A lysine stood out on a strand of the target, a positive charge in a site made largely of hydrophobic side chains and threonines. That target was the UPF0237 protein CLJU_c29240 from Bacillota, and the binder was a helical miniprotein of 83 residues.

Target sequence, possibly one domain of the protein: MKSFITVLGEDKTGIIYKVTSVLFENNINILDINQTLIEGYFTMVMLVDLSKMKTDFIELKNHLENKAKEIGVVIKLQREDIFTSMHQI

Starting binder: SEAALFNNPNIDDGEWVRRAGRYLRRKGPALGDLFHMLAFQAKAVEFDPEARAVLRRILRAFLRIERDEPLRRFIRYLIRYLQ

Here is the predicted structure of the unmutated complex.
């Protein structure tokens, strides 16, 4: 099962490290990363593999939401299949 | 032409997005990747009012520096979608 993780907010030190630490702790492999800075704003989308994760989808979502509050950014987790029709362009 | 793509009032939003995506991909792989990323971001936040506001602010910041008119029109579309 693959999912996307979106991270948005003001740029600050350690965003990538803090987000990926949650993934590492839960045995989640990162398949692709697209990260951009736009006028001091941080944007990132990651494709991740959840097939071997140590937790379930709802608990992962909660962990990422808690991390988002700690950092002061937006983090969203969405399954890949939700976006299939939008990506056939 | 670009005018035909973006000035046709009879193209529904879904078809407009598909045509804009094809156009941007043909101009260059980097523009296709950026279109894809922005579309993902909009869908990721669409049901969260606070997150929508954050992305709208980022998109407005992007409009201040982006010069490619088709991409600028797509960014404006996303801002409206996130209202």
């Amino acid at each position: 099962m693959k999912s996307f993780i979106t991270v948005l907010g003001e740029d600050k030190t350690g965003i990538i490290y803090k987000v990926t630490s949650v993934l590492f702790e839960n045995n989640i492999n990162i398949l692709d990363i697209n990260q951009t800075l736009i006028e001091g704003y941080f944007t990132m989308v990651m494709l991740v593999d959840l097939s071997k994760m140590k937790t379930d989808f709802i608990e992962l979502k909660n962990h990422l939401e808690n991390k988002a509050k700690e950092i002061g950014v937006v983090i969203k987790l969405q399954r890949e299949d939700i976006f299939t029709s939008m990506h056939q362009i | 032409s670009e005018a035909a793509l973006f000035n046709n009032p009879n193209i529904d939003d879904g078809e407009w997005v598909r045509r804009a995506g094809r156009y941007l991909r043909r101009k260059g792989p980097a523009l296709g990747d950026l279109f894809h990323m922005l579309a993902f971001q909009a869908k990721a936040v669409e049901f969260d009012p606070e997150a929508r506001a954050v992305l709208r602010r980022i998109l407005r910041a992007f409009l201040r520096i982006e010069r490619d008119e088709p991409l600028r029109r797509f960014i404006r579309y996303l801002i409206r979608y996130l209202q």

The lysine, K76, formed a salt bridge with D48 in a binder loop. Helix 3 of the binder lay across the target's strands and reached F83 and M86, while helix 4 ran from V74 past L8 to Y41 and E39. Every structure and effect described here came from computational prediction, and none was measured. Each trial made one or more swaps in the current lead, the best binder up to that point.

Trial 1 made the swap F40Q in helix 3, where the phenylalanine had rested against target F4 and F83. With F40Q introduced, predicted affinity held steady. The glutamine kept F4 but lost F83. Elsewhere, binder M37 picked up target N34 and V45, and binder R18 left target I89. Gains and losses may have balanced, and the starting design remained the current lead.

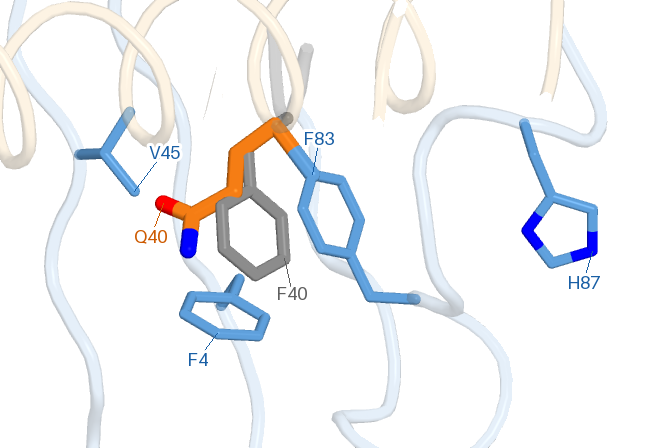
F40Q beside target F4, V45, F83 and H87, with the old side chain gray, the new one orange and target residues blue. Each close-up shows one of several predicted models, with close polar atoms joined by dashes; the text counts only contacts that most of the models share.

Trial 2 made R57P in helix 4, replacing an arginine that lay against target Y41. For this variant, predicted affinity rose sharply, and it became the current lead. The proline only grazed Y41, but binder M37 gained target N34 and V45 and binder A61 gained target I38, while binder I65 lost target E39. Proline usually strains a helix, so one possible reading is that a local backbone adjustment seated the binder better.

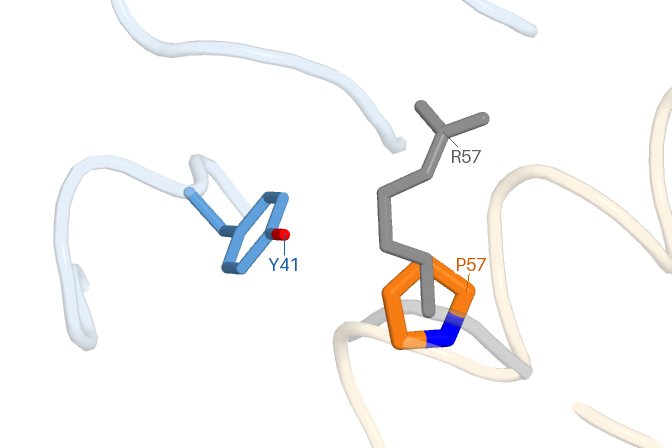
R57P next to target Y41.

Trial 3 combined M37D and P57W. The methionine had touched target N34 and V45, and the proline had skimmed Y41. The predicted binding outlook was strongly negative. No reliable bound arrangement emerged. Burying a carboxylate near valine could have been costly, as could trading proline for a bulky indole, but neither swap was tested alone.

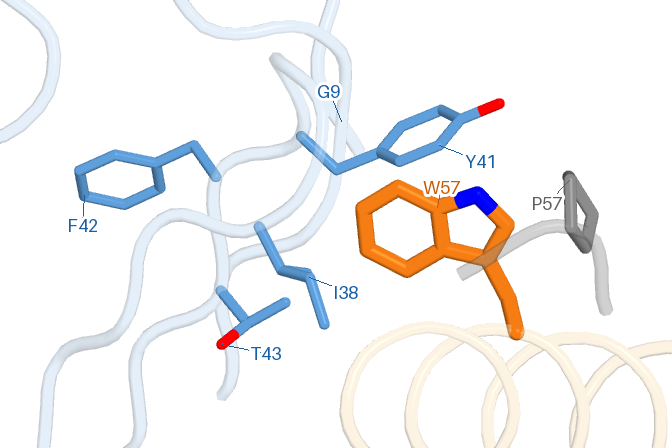
P57W laid onto the earlier design's pose, with target G9, I38, Y41, F42 and T43.

Trial 4 made A51G, removing a helix 4 methyl group that met target V74. The swap was predicted to make the binder bind no differently, and it was set aside. Glycine hardly reached V74, and binder M37 lost target N34 and V45. The methyl apparently contributed little.

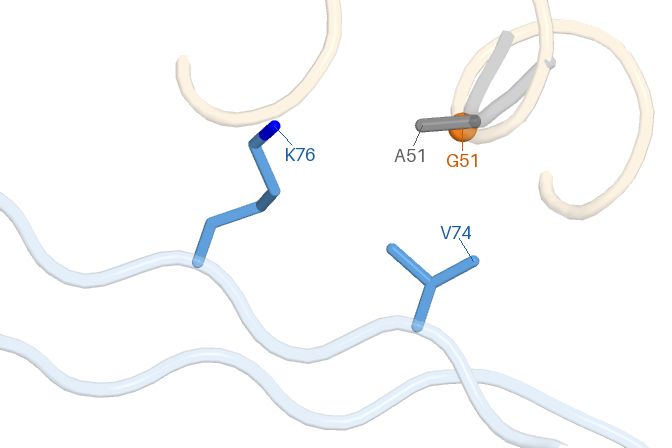
A51G near target V74 and K76.

Trial 5 made A51Y at the same alanine facing target V74. With the tyrosine introduced, predicted affinity fell steeply. The ring touched target L8, V74 and K76, and the binder shifted. Its M37 moved from target N34 to F4 and F83, its F40 lost F4, and its Q41 left L8 and hydrogen-bonded to T6. Since glycine had been tolerated, the likely problem was bulk that pushed the binder out of place.

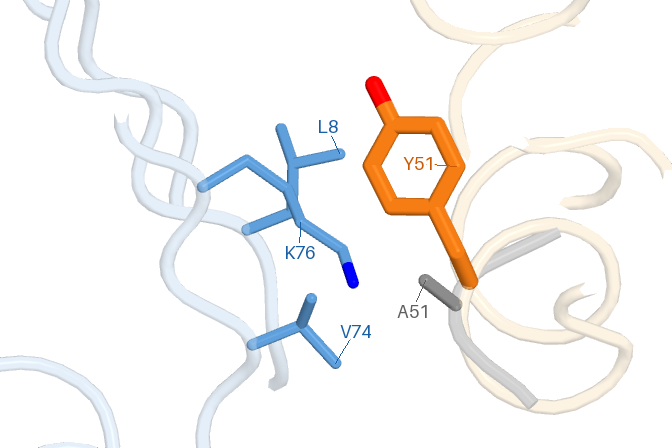
A51Y with target L8, V74 and K76.

Trial 6 paired M37L with A44H in helix 3. M37 had contacted target N34 and V45, and A44 had sat against target T6, K76 and Q78. For this variant, computed affinity dropped far below that of the current lead. The binder could not be placed with confidence. Histidine may have been too large for the alanine's space, although the branched leucine could also have contributed.

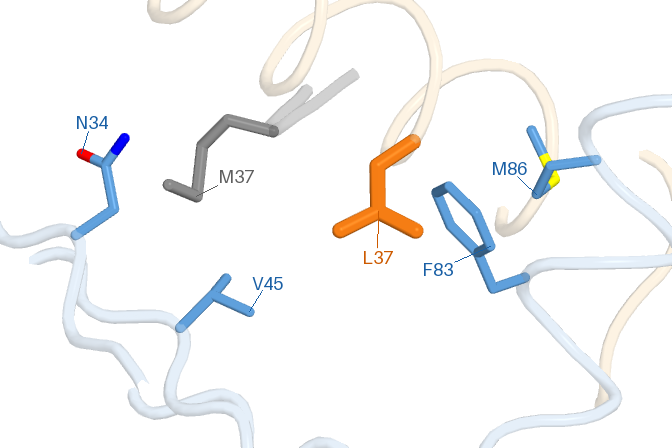
M37L laid onto the earlier design's pose, with target N34, V45, F83 and M86.

Trial 7 made F40I, at the phenylalanine touching target F4 and F83. The predicted binding outlook was positive, and the swap joined R57P in the current lead. Isoleucine kept both aromatic partners and added target V45. Its branched hydrocarbon probably fitted this hydrophobic patch more closely than either a flat ring or a polar glutamine.

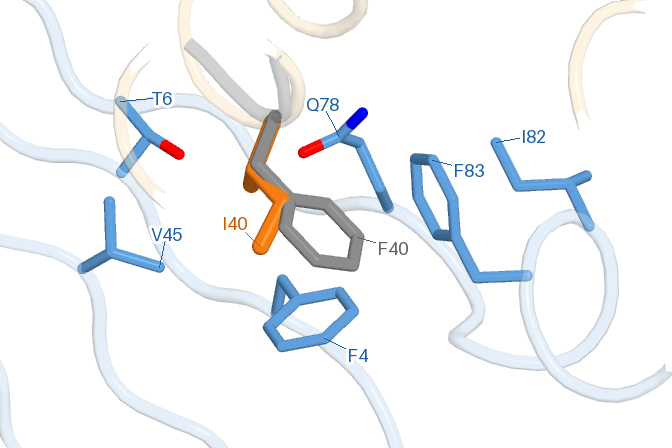
F40I among target F4, T6, V45, Q78, I82 and F83.

Trial 8 made K43R in helix 3, where the lysine now leaned on target I82 and F83. The swap left the binder binding about as well in the prediction, and it was not kept. Arginine hydrogen-bonded to the backbone of I82 and lay against F83 and M86. Such a bond competes with water, which may explain the lack of gain.

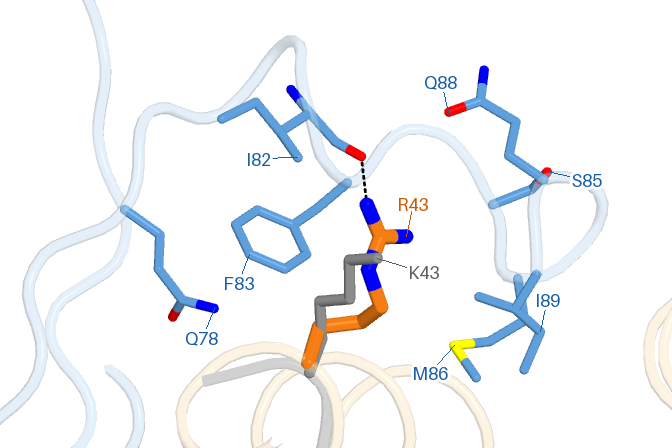
K43R with target Q78, I82, F83, S85, M86, Q88 and I89.

Trial 9 made A44K, changing the alanine beside target T6, K76 and Q78. With A44K introduced, modelled affinity fell sharply. No dependable complex was obtained. A long cationic chain would probably be crowded here and repelled by K76. Crowding would also fit the earlier variant containing A44H.

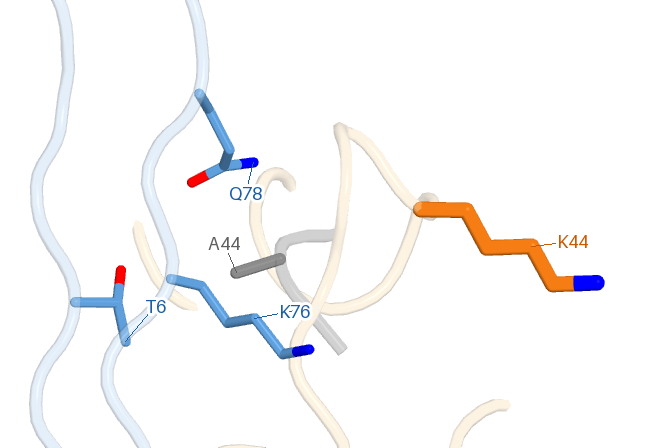
A44K laid onto the earlier design's pose, with target T6, K76 and Q78.

Trial 10 combined G14P in helix 2 with A39H in helix 3. Neither original residue had consistently touched the target. For this variant, predicted affinity rose greatly, and both swaps entered the current lead. The proline met target M86, while the histidine rested on F83 and hydrogen-bonded to H87. Binder I40 also reached H87. A broader hold on the target's C-terminal region was the likely reason, though the credit could not be divided between the swaps.

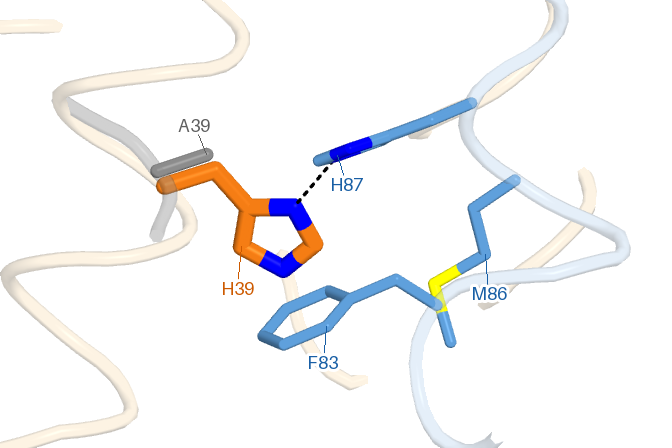
A39H with target F83, M86 and H87.

Trial 11 paired P57G with A61Y in helix 4. The proline had brushed target Y41, and the alanine had contacted I38, E39 and Y41. The predicted binding outlook was negative. Glycine made no lasting contact, and tyrosine reached the same partners as alanine. Binder H36 gained a hydrogen bond to target H87, but binder V54 lost target V74. A looser backbone at 57, extra bulk at 61, or both may have unsettled the helix.

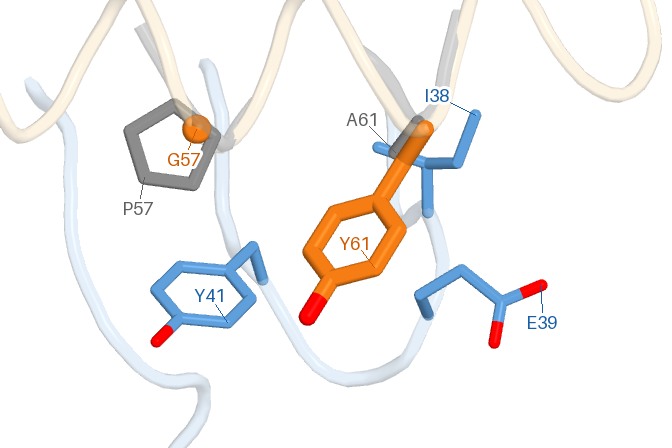
A61Y and P57G near target I38, E39 and Y41.

Trial 12 made I58M in helix 4, where isoleucine had covered target L8, Y41 and T43. The swap made no real difference to predicted binding, so I58 stayed. Methionine retained L8 and Y41 and exchanged T43 for G9, suggesting that another hydrophobic shape could do the same job.

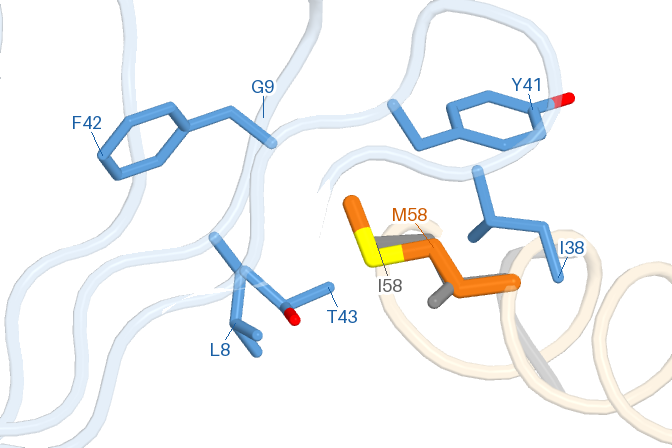
I58M among target L8, G9, I38, Y41, F42 and T43.

Trial 13 made H36R in helix 3, replacing a histidine that touched target H87. With H36R introduced, computed affinity held steady, and the current lead stood. Arginine kept that contact, added a hydrogen bond to H87 and reached target F4. The cost of ordering a flexible side chain may have offset these additions.

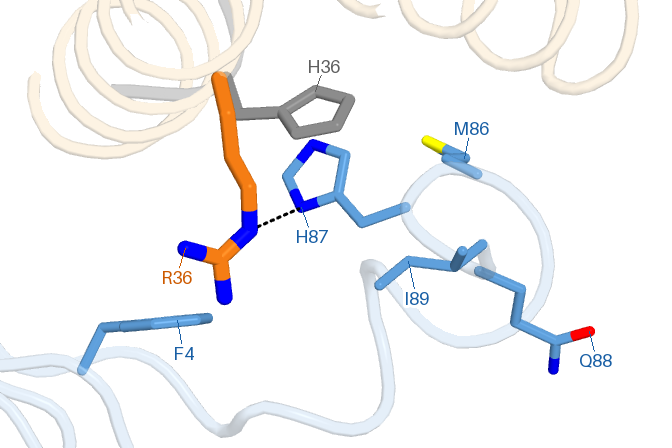
H36R with target F4, M86, H87, Q88 and I89.

Trial 14 made Q41M in helix 3, where glutamine had lain over target T6, L8 and V45. For this variant, predicted affinity stayed level with the current lead, which kept Q41. Methionine held L8 and V45 and touched T43 in place of T6. Similar length perhaps mattered more than polarity.

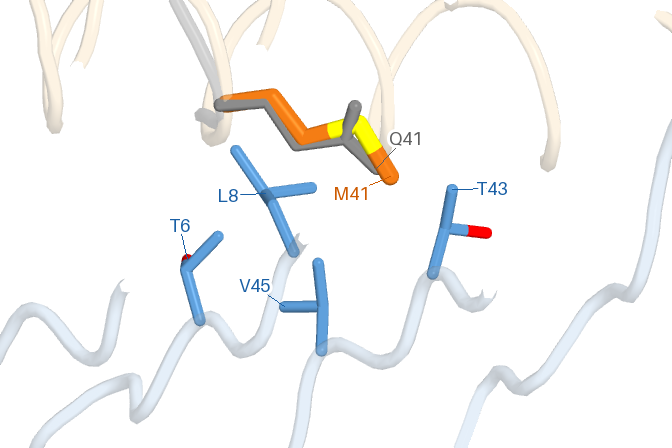
Q41M with target T6, L8, T43 and V45.

Trial 15 combined H36R and I58V. The histidine had met target H87, and the isoleucine L8, Y41 and T43. The predicted binding outlook was neutral, and neither swap was retained. Arginine again hydrogen-bonded to H87, while the shorter valine kept only Y41, against which binder P57 now settled. Either the lost contacts were dispensable or the new ones compensated.

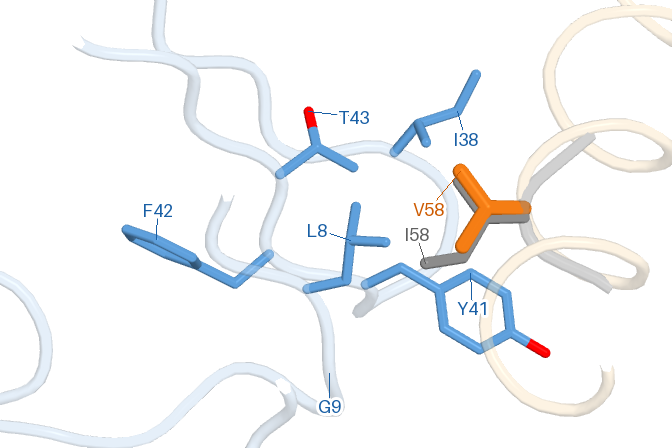
I58V among target L8, G9, I38, Y41, F42 and T43.

Trial 16 made D48P in the loop between helices 3 and 4, at the aspartate paired with target K76. The swap was predicted to make the binder bind far worse, and it was not carried forward. No trustworthy placement on the target remained. Loss of the salt bridge was a plausible cause, but proline might also have distorted the loop.

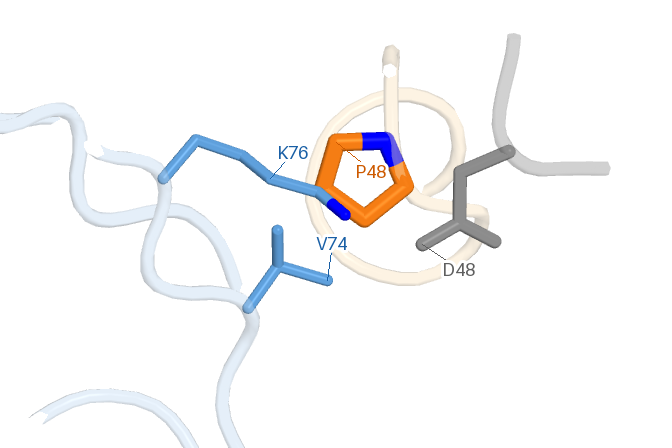
D48P laid onto the earlier design's pose, with target V74 and K76.

The best design overall was the one from trial 10, carrying G14P, A39H, F40I and R57P. Its interface was modelled with confidence, and its predicted binding was far better than that of the start.

Final binder: SEAALFNNPNIDDPEWVRRAGRYLRRKGPALGDLFHMLHIQAKAVEFDPEARAVLRPILRAFLRIERDEPLRRFIRYLIRYLQ

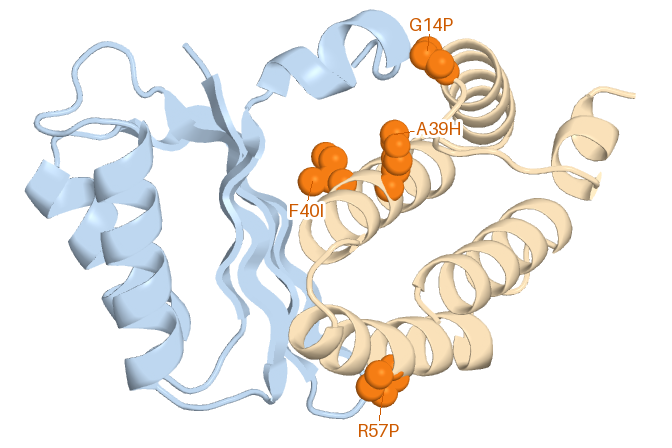
The whole final complex, with the target pale blue, the binder pale orange and side chains that differ from the start as orange spheres.

Taken together, the predictions favored a closely fitted, mostly hydrophobic face over the target's strands. Binder position 40 did best with isoleucine against target F4, V45 and F83. Around target L8, binder V54 and L55 supplied nonpolar contacts, position 41 accepted glutamine or methionine, and position 58 accepted several aliphatic shapes. The predictions also favored proline at binder position 57, and the binder pair P14 and H39 facing target F83, M86 and H87. Charges were matched, with binder D48 opposite target K76 and binder R64, which was never varied, opposite target E39.

Binder positions 44 and 51 were best left small. The predictions argued against lysine at 44, tyrosine at 51 and proline in place of D48. Changes to binder M37 and A61 fared poorly only alongside other swaps, so their own cost remained uncertain, and extra hydrogen bonds from arginine at 36 or 43 brought no predicted benefit.